Target, a YybH family protein from Alteromonadaceae: MRVFQFFSIVFLLYTSSIMADDAQTEESQIVELESKWSVMFSQRDLDGVMALMANKSVLIMPGVAPIEDIEGIRRATKAMMEGEEQVSWKSDFAHISSSGDMAYDYGAATTILADGSTLQGYYLVVWVKENGQWKVAADMFN

Starting binder, a 65-residue minibinder: MTEDERIIEREAKEIKYWARIGSKVLGVPPTEQLRVDAELAQRKYPGLAEGIERAYEILLEEARR

The two are predicted to dock like this:
């Protein structure tokens, strides 16, 4: 009786610790993905950026209706990359859902215009897992 | 320049930036994008329309250079 009860408690503690470590690691992966995304964007690596997009993704940016088609998202991404502006961002916070299949993160973005002045904005990204990989399901920024 | 003028100019730069991006997404000139937005903004948010009109003026000045 006591040996069975003790074994069950140890098993629960062990599995909880493993699951907690995995969640913390995946939050770090989201932060790293945002950093990689920012670097690929600055390098005008359009294909690299588009590879982060989920099969079903939406882009929400100022001045247009939500862009829900992959070719529209590609056009918007290309237009932002090709400007004289320099855009950079980093994640300030990431959270993984309790089921481990969704995440969100947010952060600040800085755009340096050709005249050297700056624009400050914020983003919110929602991530989903597709085949074990985090992909962007929604990207909203200003 | 006054503080209000500095705020309007910064807002106009941001609006112009997004109008250029939206122009490429939609396949229309940036000045057309801003014109439509200004008409909508004047009905709902008149203060926003001022920033849009300033962005439009800037784009026209740049086009003449």
């Amino acid at each position: 009786m006591r040996v069975f009860q003790f074994f069950s408690i140890v098993f629960l503690l062990y599995t909880s610790s493993i699951m907690a470590d995995d969640a913390q690691t995946e939050e770090s992966q989201i932060v790293e993905l945002e950093s990689k995304w920012s670097v690929m964007f600055s390098q005008r690596d359009l294909d690299g950026v588009m590879a982060l997009m989920a099969n079903k993704s939406v882009l929400i940016m100022p001045g247009v209706a939500p862009i829900e088609d992959i070719e529209g998202i590609r056009r918007a991404t290309k237009a932002m990359m090709e400007g004289e502006e320099q855009v950079s961002w980093k994640s300030d916070f990431a959270h993984i859902s309790s089921s481990g299949d969704m995440a969100y993160d947010y952060g600040a973005a800085t755009t340096i215009l050709a005249d050297g002045s700056t624009l400050q904005g914020y983003y919110l990204v929602v991530w989903v897992k597709e085949n074990g990989q985090w992909k962007v399901a929604a990207d909203m920024f200003n | 320049m006054t503080e209000d003028e500095r705020i309007i100019e910064r807002e106009a730069k941001e609006i112009k930036y997004w109008a250029r991006i939206g122009s490429k997404v939609l396949g229309v000139p940036p000045t057309e994008q801003l014109r439509v937005d200004a008409e909508l903004a004047q009905r709902k948010y008149p203060g926003l329309a001022e920033g849009i009109e300033r962005a439009y003026e800037i784009l026209l000045e740049e086009a003449r250079r």

The site combines a helix around target Ala76 to Met80, strands carrying Thr111, Leu113 and Leu119, and a loop from Met61 to Val64. The binder's first helix lies across it, presenting Tyr17, Trp18 and Ile21, while its second helix reaches the loop. All structures and binding changes here are computed, and none comes from the lab.

The first trial is p.Gln33His, and predicted affinity is essentially unchanged. Both side chains hydrogen-bond to the backbone of target Gly63, so histidine seems simply to take over the job. Gln33 stays.

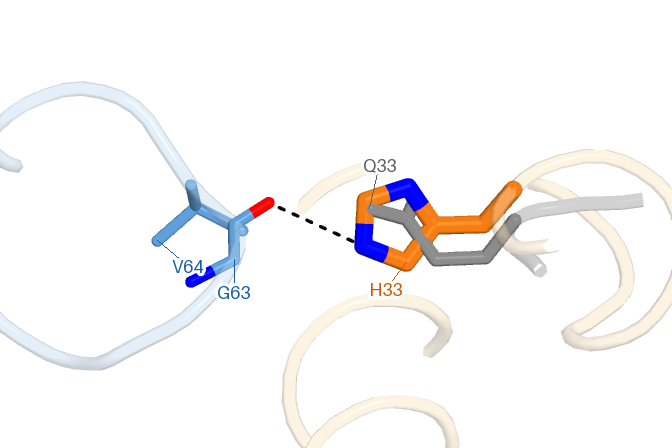
The p.Gln33His change beside target Gly63 and Val64, with the old side chain gray, the new one orange and target residues blue. Only one of the repeated predictions is pictured each time, with dashes for its possible hydrogen bonds; the text follows the consensus of the predictions, so the two can differ.

The way I see it, p.Glu14Ile + p.Val25Met is a predicted loss for binding. Binder Glu14 rested against target Leu119, while Val25 met target Ile67 and Ala76 and made a backbone hydrogen bond to Arg75. The variant cannot be placed reliably. Methionine may be too long for that spot, but either change could be responsible, and both are dropped.

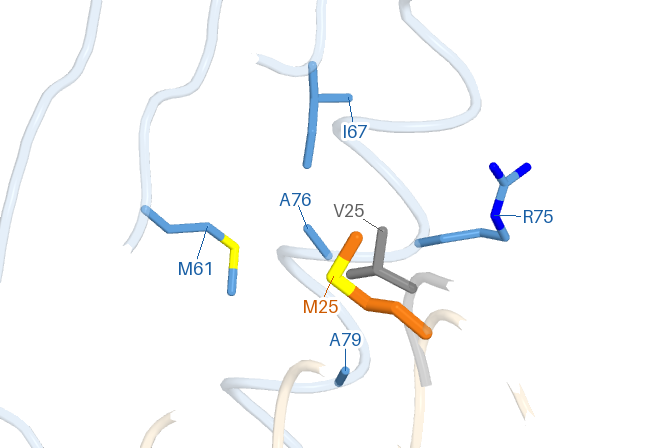
The p.Val25Met change among target Met61, Ile67, Arg75 and Ala76.

With p.Glu14Arg + p.Val25Ala, the binder is expected to hold the target far more tightly. Arg14 still lies against target Leu119, and Ala25 gives up target Ile67 but keeps Ala76 and the bond to Arg75. Elsewhere, binder Lys13 gains a hydrogen bond to target Ser117, binder Arg20 gains one to the target's Ala79 backbone, and binder Val36 meets target Gly63. Perhaps the smaller alanine lets the helix settle, though I cannot divide the credit. Both changes are kept.

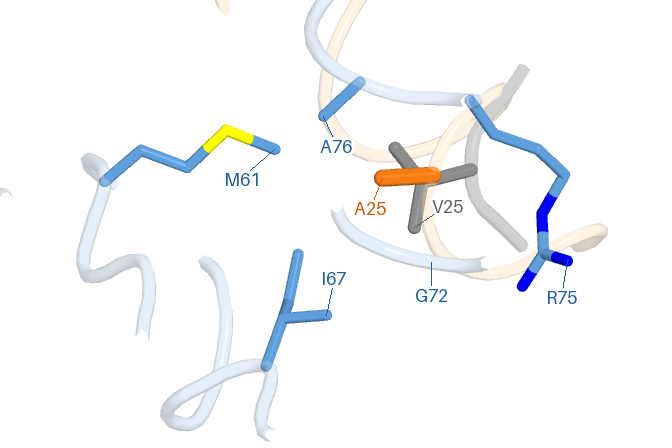
The p.Val25Ala change among target Ile67, Gly72, Arg75 and Ala76.

Next, p.Ile58Met is worth a look, because it severely impairs predicted binding. Neither side chain, on the binder's third helix, makes a lasting contact with the target. Yet the contacts just gained by binder Lys13, Arg20 and Val36 vanish, and others form around target Ile67, Arg75 and Ala76. I suspect an indirect effect through the binder's own packing. Ile58 stays.

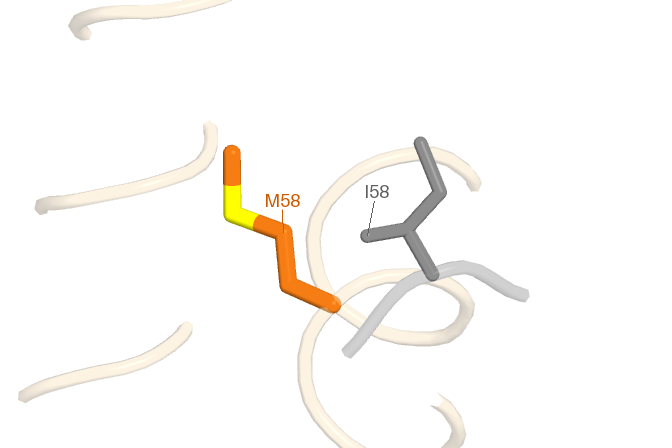
The p.Ile58Met change, with the old binder laid onto the new pose and no target residue near enough to draw.

Predicted affinity after p.Asp37Tyr is improved. The aspartate on the second helix only grazed target Pro62 and Gly63, whereas tyrosine sits against both and hydrogen-bonds to the Pro62 backbone. A ring with a polar tip plausibly suits a loop offering both proline surface and exposed backbone. Binder Gln33 loses its bond to target Gly63, but Tyr37 joins the best design so far.

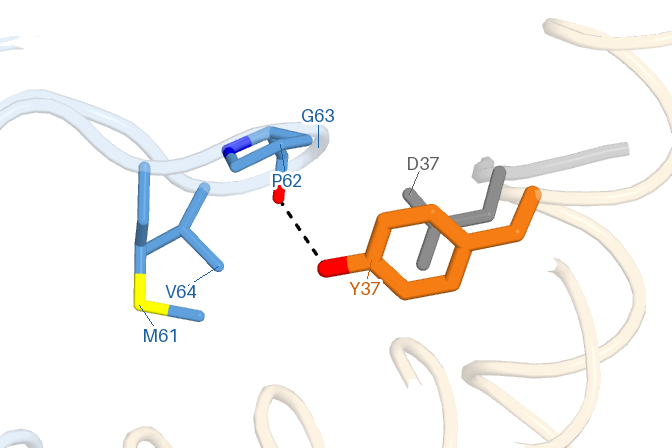
The p.Asp37Tyr change against target Met61 to Val64.

I read p.Tyr37Phe as a large loss for modelled binding. It removes only the hydroxyl, and with it the side chain's means of bonding to target Pro62, yet no dependable pose remains. The polar tip appears to matter, and tyrosine stays.

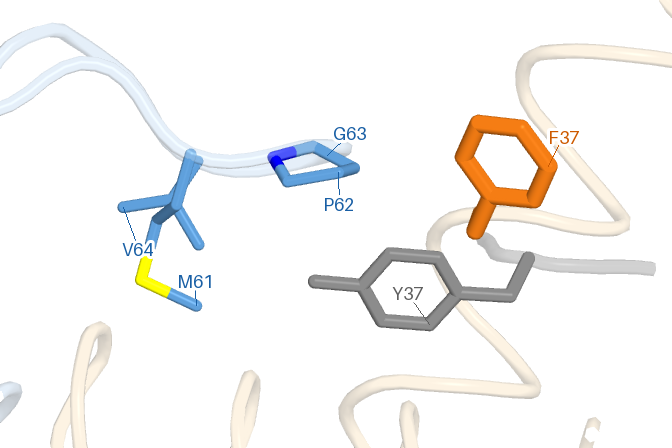
The p.Tyr37Phe change near target Met61 to Val64, with the variant laid onto the earlier design's pose.

Probably, p.Arg10Phe leaves the binder holding the target less tightly in the prediction. Either residue only brushes target Leu119, so the ring buys no real packing. One helical turn away, binder Arg14 loses a hydrogen bond to the target's Gln120 backbone that the best design so far has by now acquired. That may be the cost, and Arg10 stays.

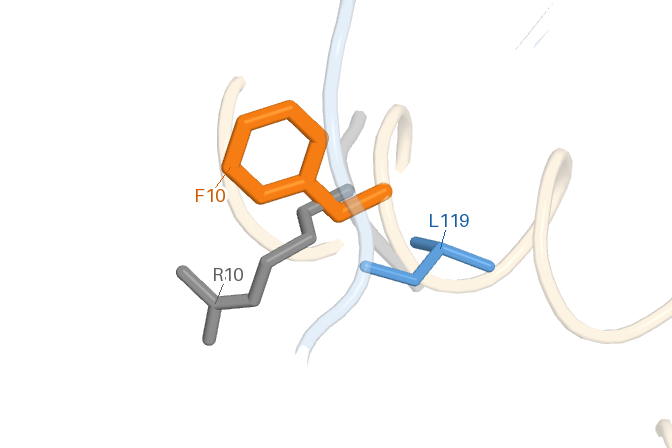
The p.Arg10Phe change near target Leu119.

The pair p.Arg14Gln + p.Arg20Gly deserves a look, because it sharply weakens computed binding. Gln14 still touches target Leu119 but lacks the bond to Gln120. Gly20 forfeits both the salt bridge to target Glu85 and the bond to the Ala79 backbone, and glycine also tends to destabilize helices. Either change could do the damage, so both arginines stay.

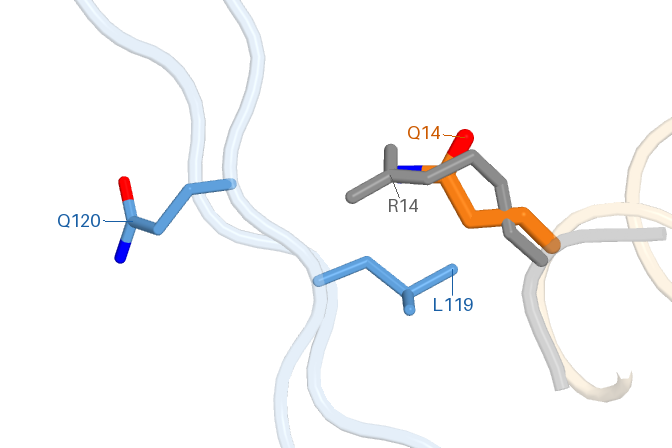
The p.Arg14Gln change beside target Leu119 and Gln120.

Expected affinity after p.Tyr17Lys is greatly reduced. Binder Tyr17 spreads across target Glu85, Thr111 and Leu119, and with lysine the complex has no trustworthy arrangement. A flexible, charged chain presumably cannot replace that broad ring, even with a glutamate nearby. Tyr17 stays.

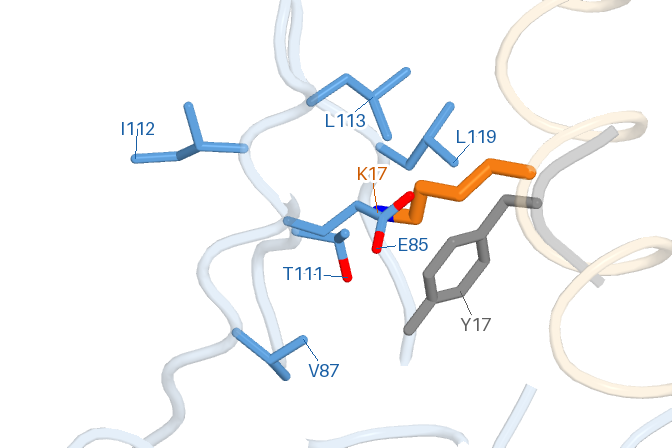
The p.Tyr17Lys change near target Glu85, Thr111, Leu113 and Leu119, with the variant laid onto the earlier design's pose.

To my eye, p.Lys24Arg is a non-event for predicted binding. Arginine keeps lysine's contact with target Ala79 and adds a salt bridge to target Glu82. Such a pair may gain little if water competes for both charges. Lys24 stays.

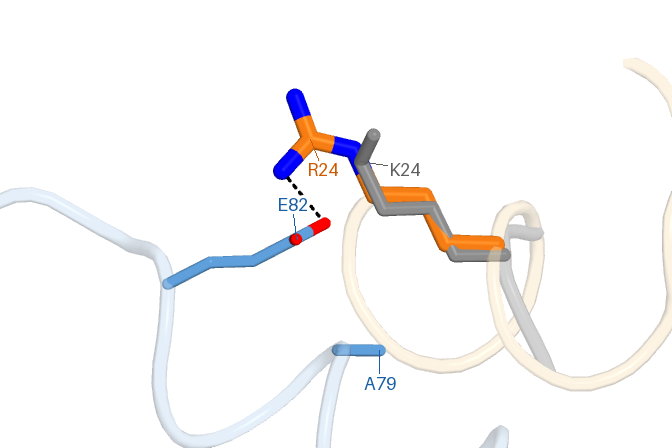
The p.Lys24Arg change beside target Ala79 and Glu82.

With p.Lys13Ser + p.Tyr37Asn, the binder is predicted to hold on about as tightly. Ser13 loses lysine's salt bridge to target Asp115 and bond to Ser117, and merely skims Leu113 and Leu119. Asn37 keeps the bond to target Pro62, with less packing. Other contacts rearrange, with binder Arg14 switching from the backbone of target Gln120 to that of Asn142. Losses and gains may offset each other, and neither change is kept.

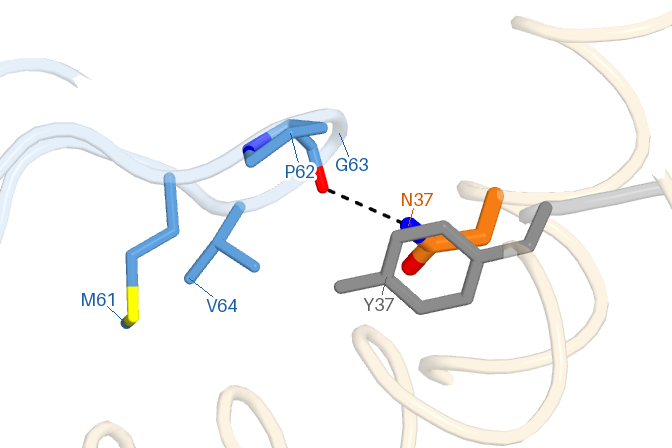
The p.Tyr37Asn change against target Met61 to Val64.

Then p.Gln33Arg merits a look, because it improves modelled binding. In this background, glutamine hardly reaches target Gly63 and Val64, while arginine restores the hydrogen bond to the Gly63 backbone. Glutamine and histidine both made that bond earlier, so the advantage may be extra reach now that binder Tyr37 sits on the loop. Arg33 is carried forward.

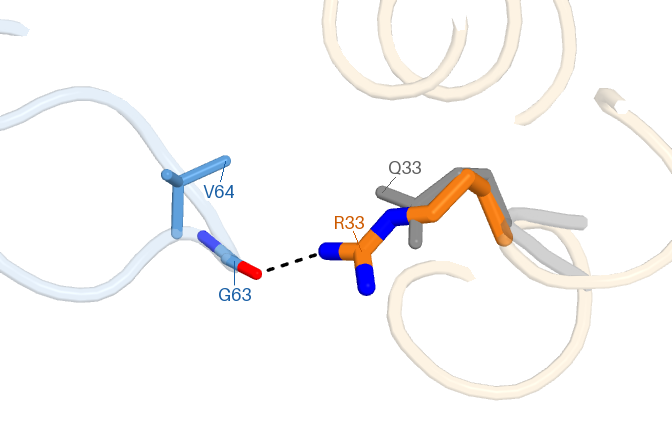
The p.Gln33Arg change beside target Gly63 and Val64.

Computed affinity after p.Tyr37Ile is much reduced. Tyrosine's bond to target Pro62 and its fit against Pro62 and Gly63 give way to an uncertain pose. Isoleucine offers neither a ring nor a polar group, which probably leaves it ill-suited to this loop. Tyr37 stays.

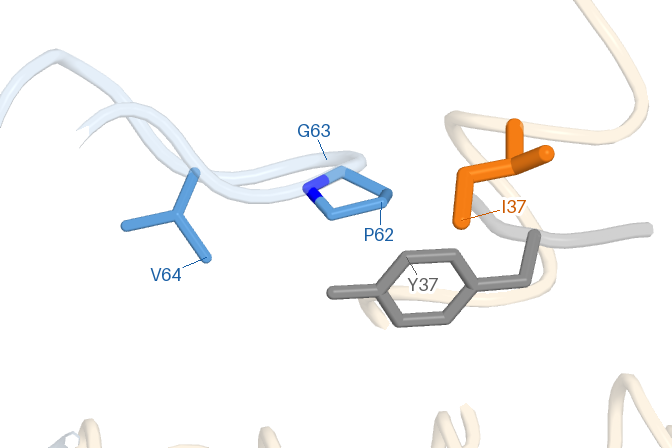
The p.Tyr37Ile change near target Pro62 to Val64, with the variant laid onto the earlier design's pose.

As I see it, p.Tyr37His makes little difference to predicted binding. Histidine leans on target Pro62 but loses the hydrogen bond and the Gly63 contact, and binder Trp18 leaves target Met61. The contacts do not explain this tolerance, although it suggests that the Pro62 bond is dispensable when the ring is polar. Tyrosine is retained.

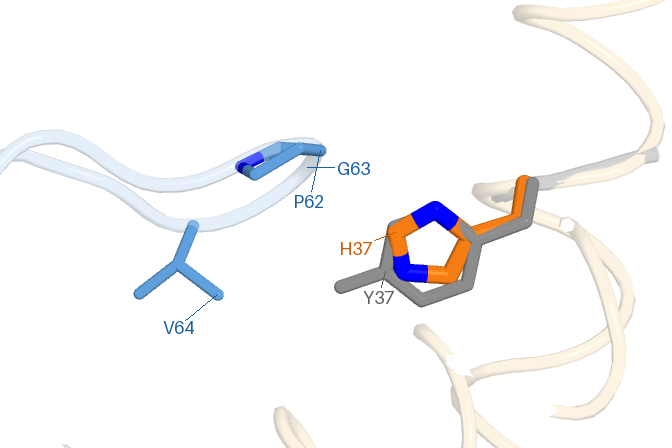
The p.Tyr37His change beside target Pro62 to Val64.

Probably, p.Val36Ile leaves modelled binding just as tight. Both residues rest on target Gly63, and the extra carbon finds no new partner. Val36 stays.

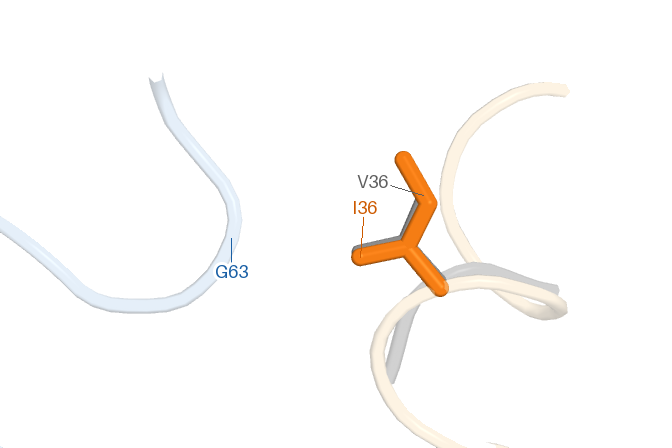
The p.Val36Ile change beside target Gly63.

The change p.Val36Phe is worth examining, because it impairs predicted binding. The ring still meets target Gly63, but binder Ala25 loses its bond to target Arg75 and its contact with Ala76. I infer that this much bulk pries the binder away from the target helix. Valine is retained.

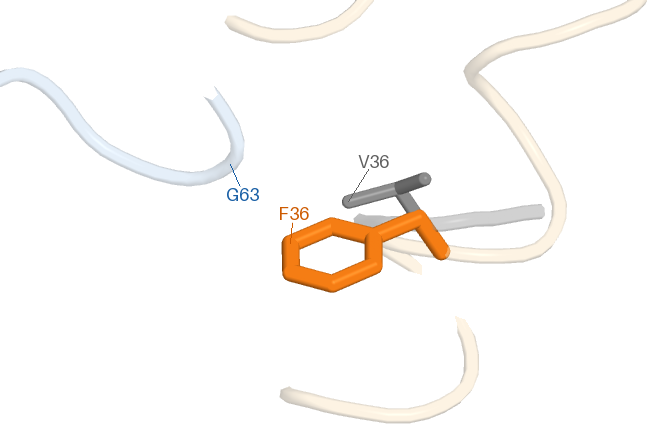
The p.Val36Phe change beside target Gly63.

Predicted affinity after p.Tyr37Phe, now tried with Arg33 present, is reduced. This time the ring has a clear pose against target Pro62 and Gly63, but the hydrogen bond is gone and binder Val36 slips off Gly63. Nonpolar packing alone again seems insufficient, and Tyr37 stays.

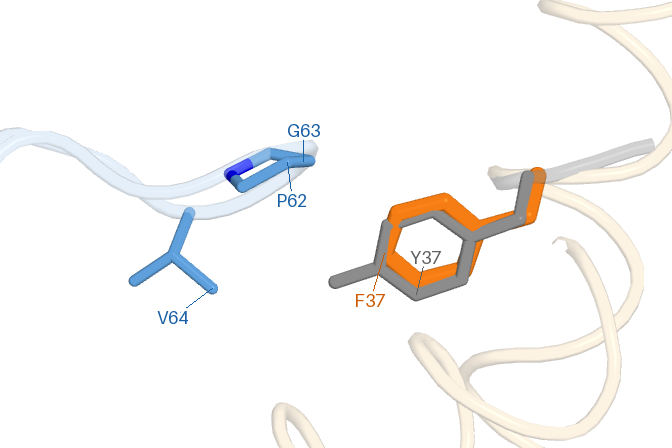
The p.Tyr37Phe change beside target Pro62 to Val64.

The best design overall carries p.Glu14Arg + p.Val25Ala + p.Gln33Arg + p.Asp37Tyr. It has a confidently modelled interface and is predicted to bind far better than the starting binder.

Final sequence: MTEDERIIEREAKRIKYWARIGSKALGVPPTERLRVYAELAQRKYPGLAEGIERAYEILLEEARR

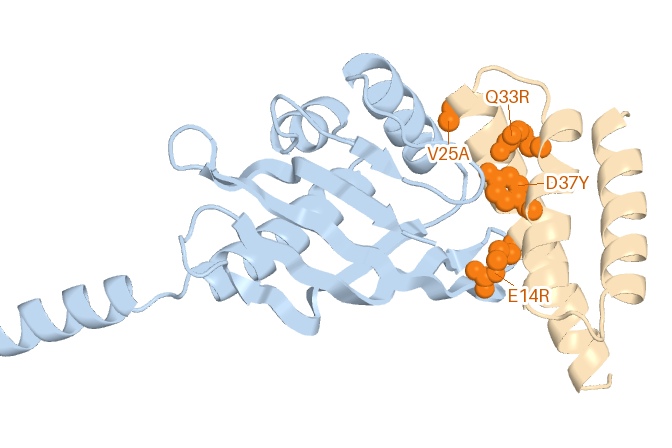
The whole final complex, with the target pale blue, the binder pale orange and side chains that differ from the start as orange spheres.

On the binder's first helix, the predictions favor tyrosine at 17, covering target Thr111 and Leu119, and disfavor lysine there. Binder Trp18, Ile21 and Leu26 supply nonpolar contacts around target Met61, Met80, Phe141 and Val64, though none was varied. Small Ala25 against the target helix and long Arg14 reaching the target's Gln120 backbone are favored as a pair. Binder Arg20 pairs with target Glu85 and seems worth preserving, while position 24 accepts lysine or arginine, and Lys13 may be negotiable.

At the target's Pro62 and Gly63 loop, the predictions favor arginine at binder position 33, valine or isoleucine at 36, and an uncharged polar residue at 37. Tyrosine serves there, histidine does about as well, and asparagine may too, though it was tried only alongside another change. They argue against purely nonpolar side chains at 37, phenylalanine at 10 or 36, and methionine in place of Ile58, even though that residue lies away from the target.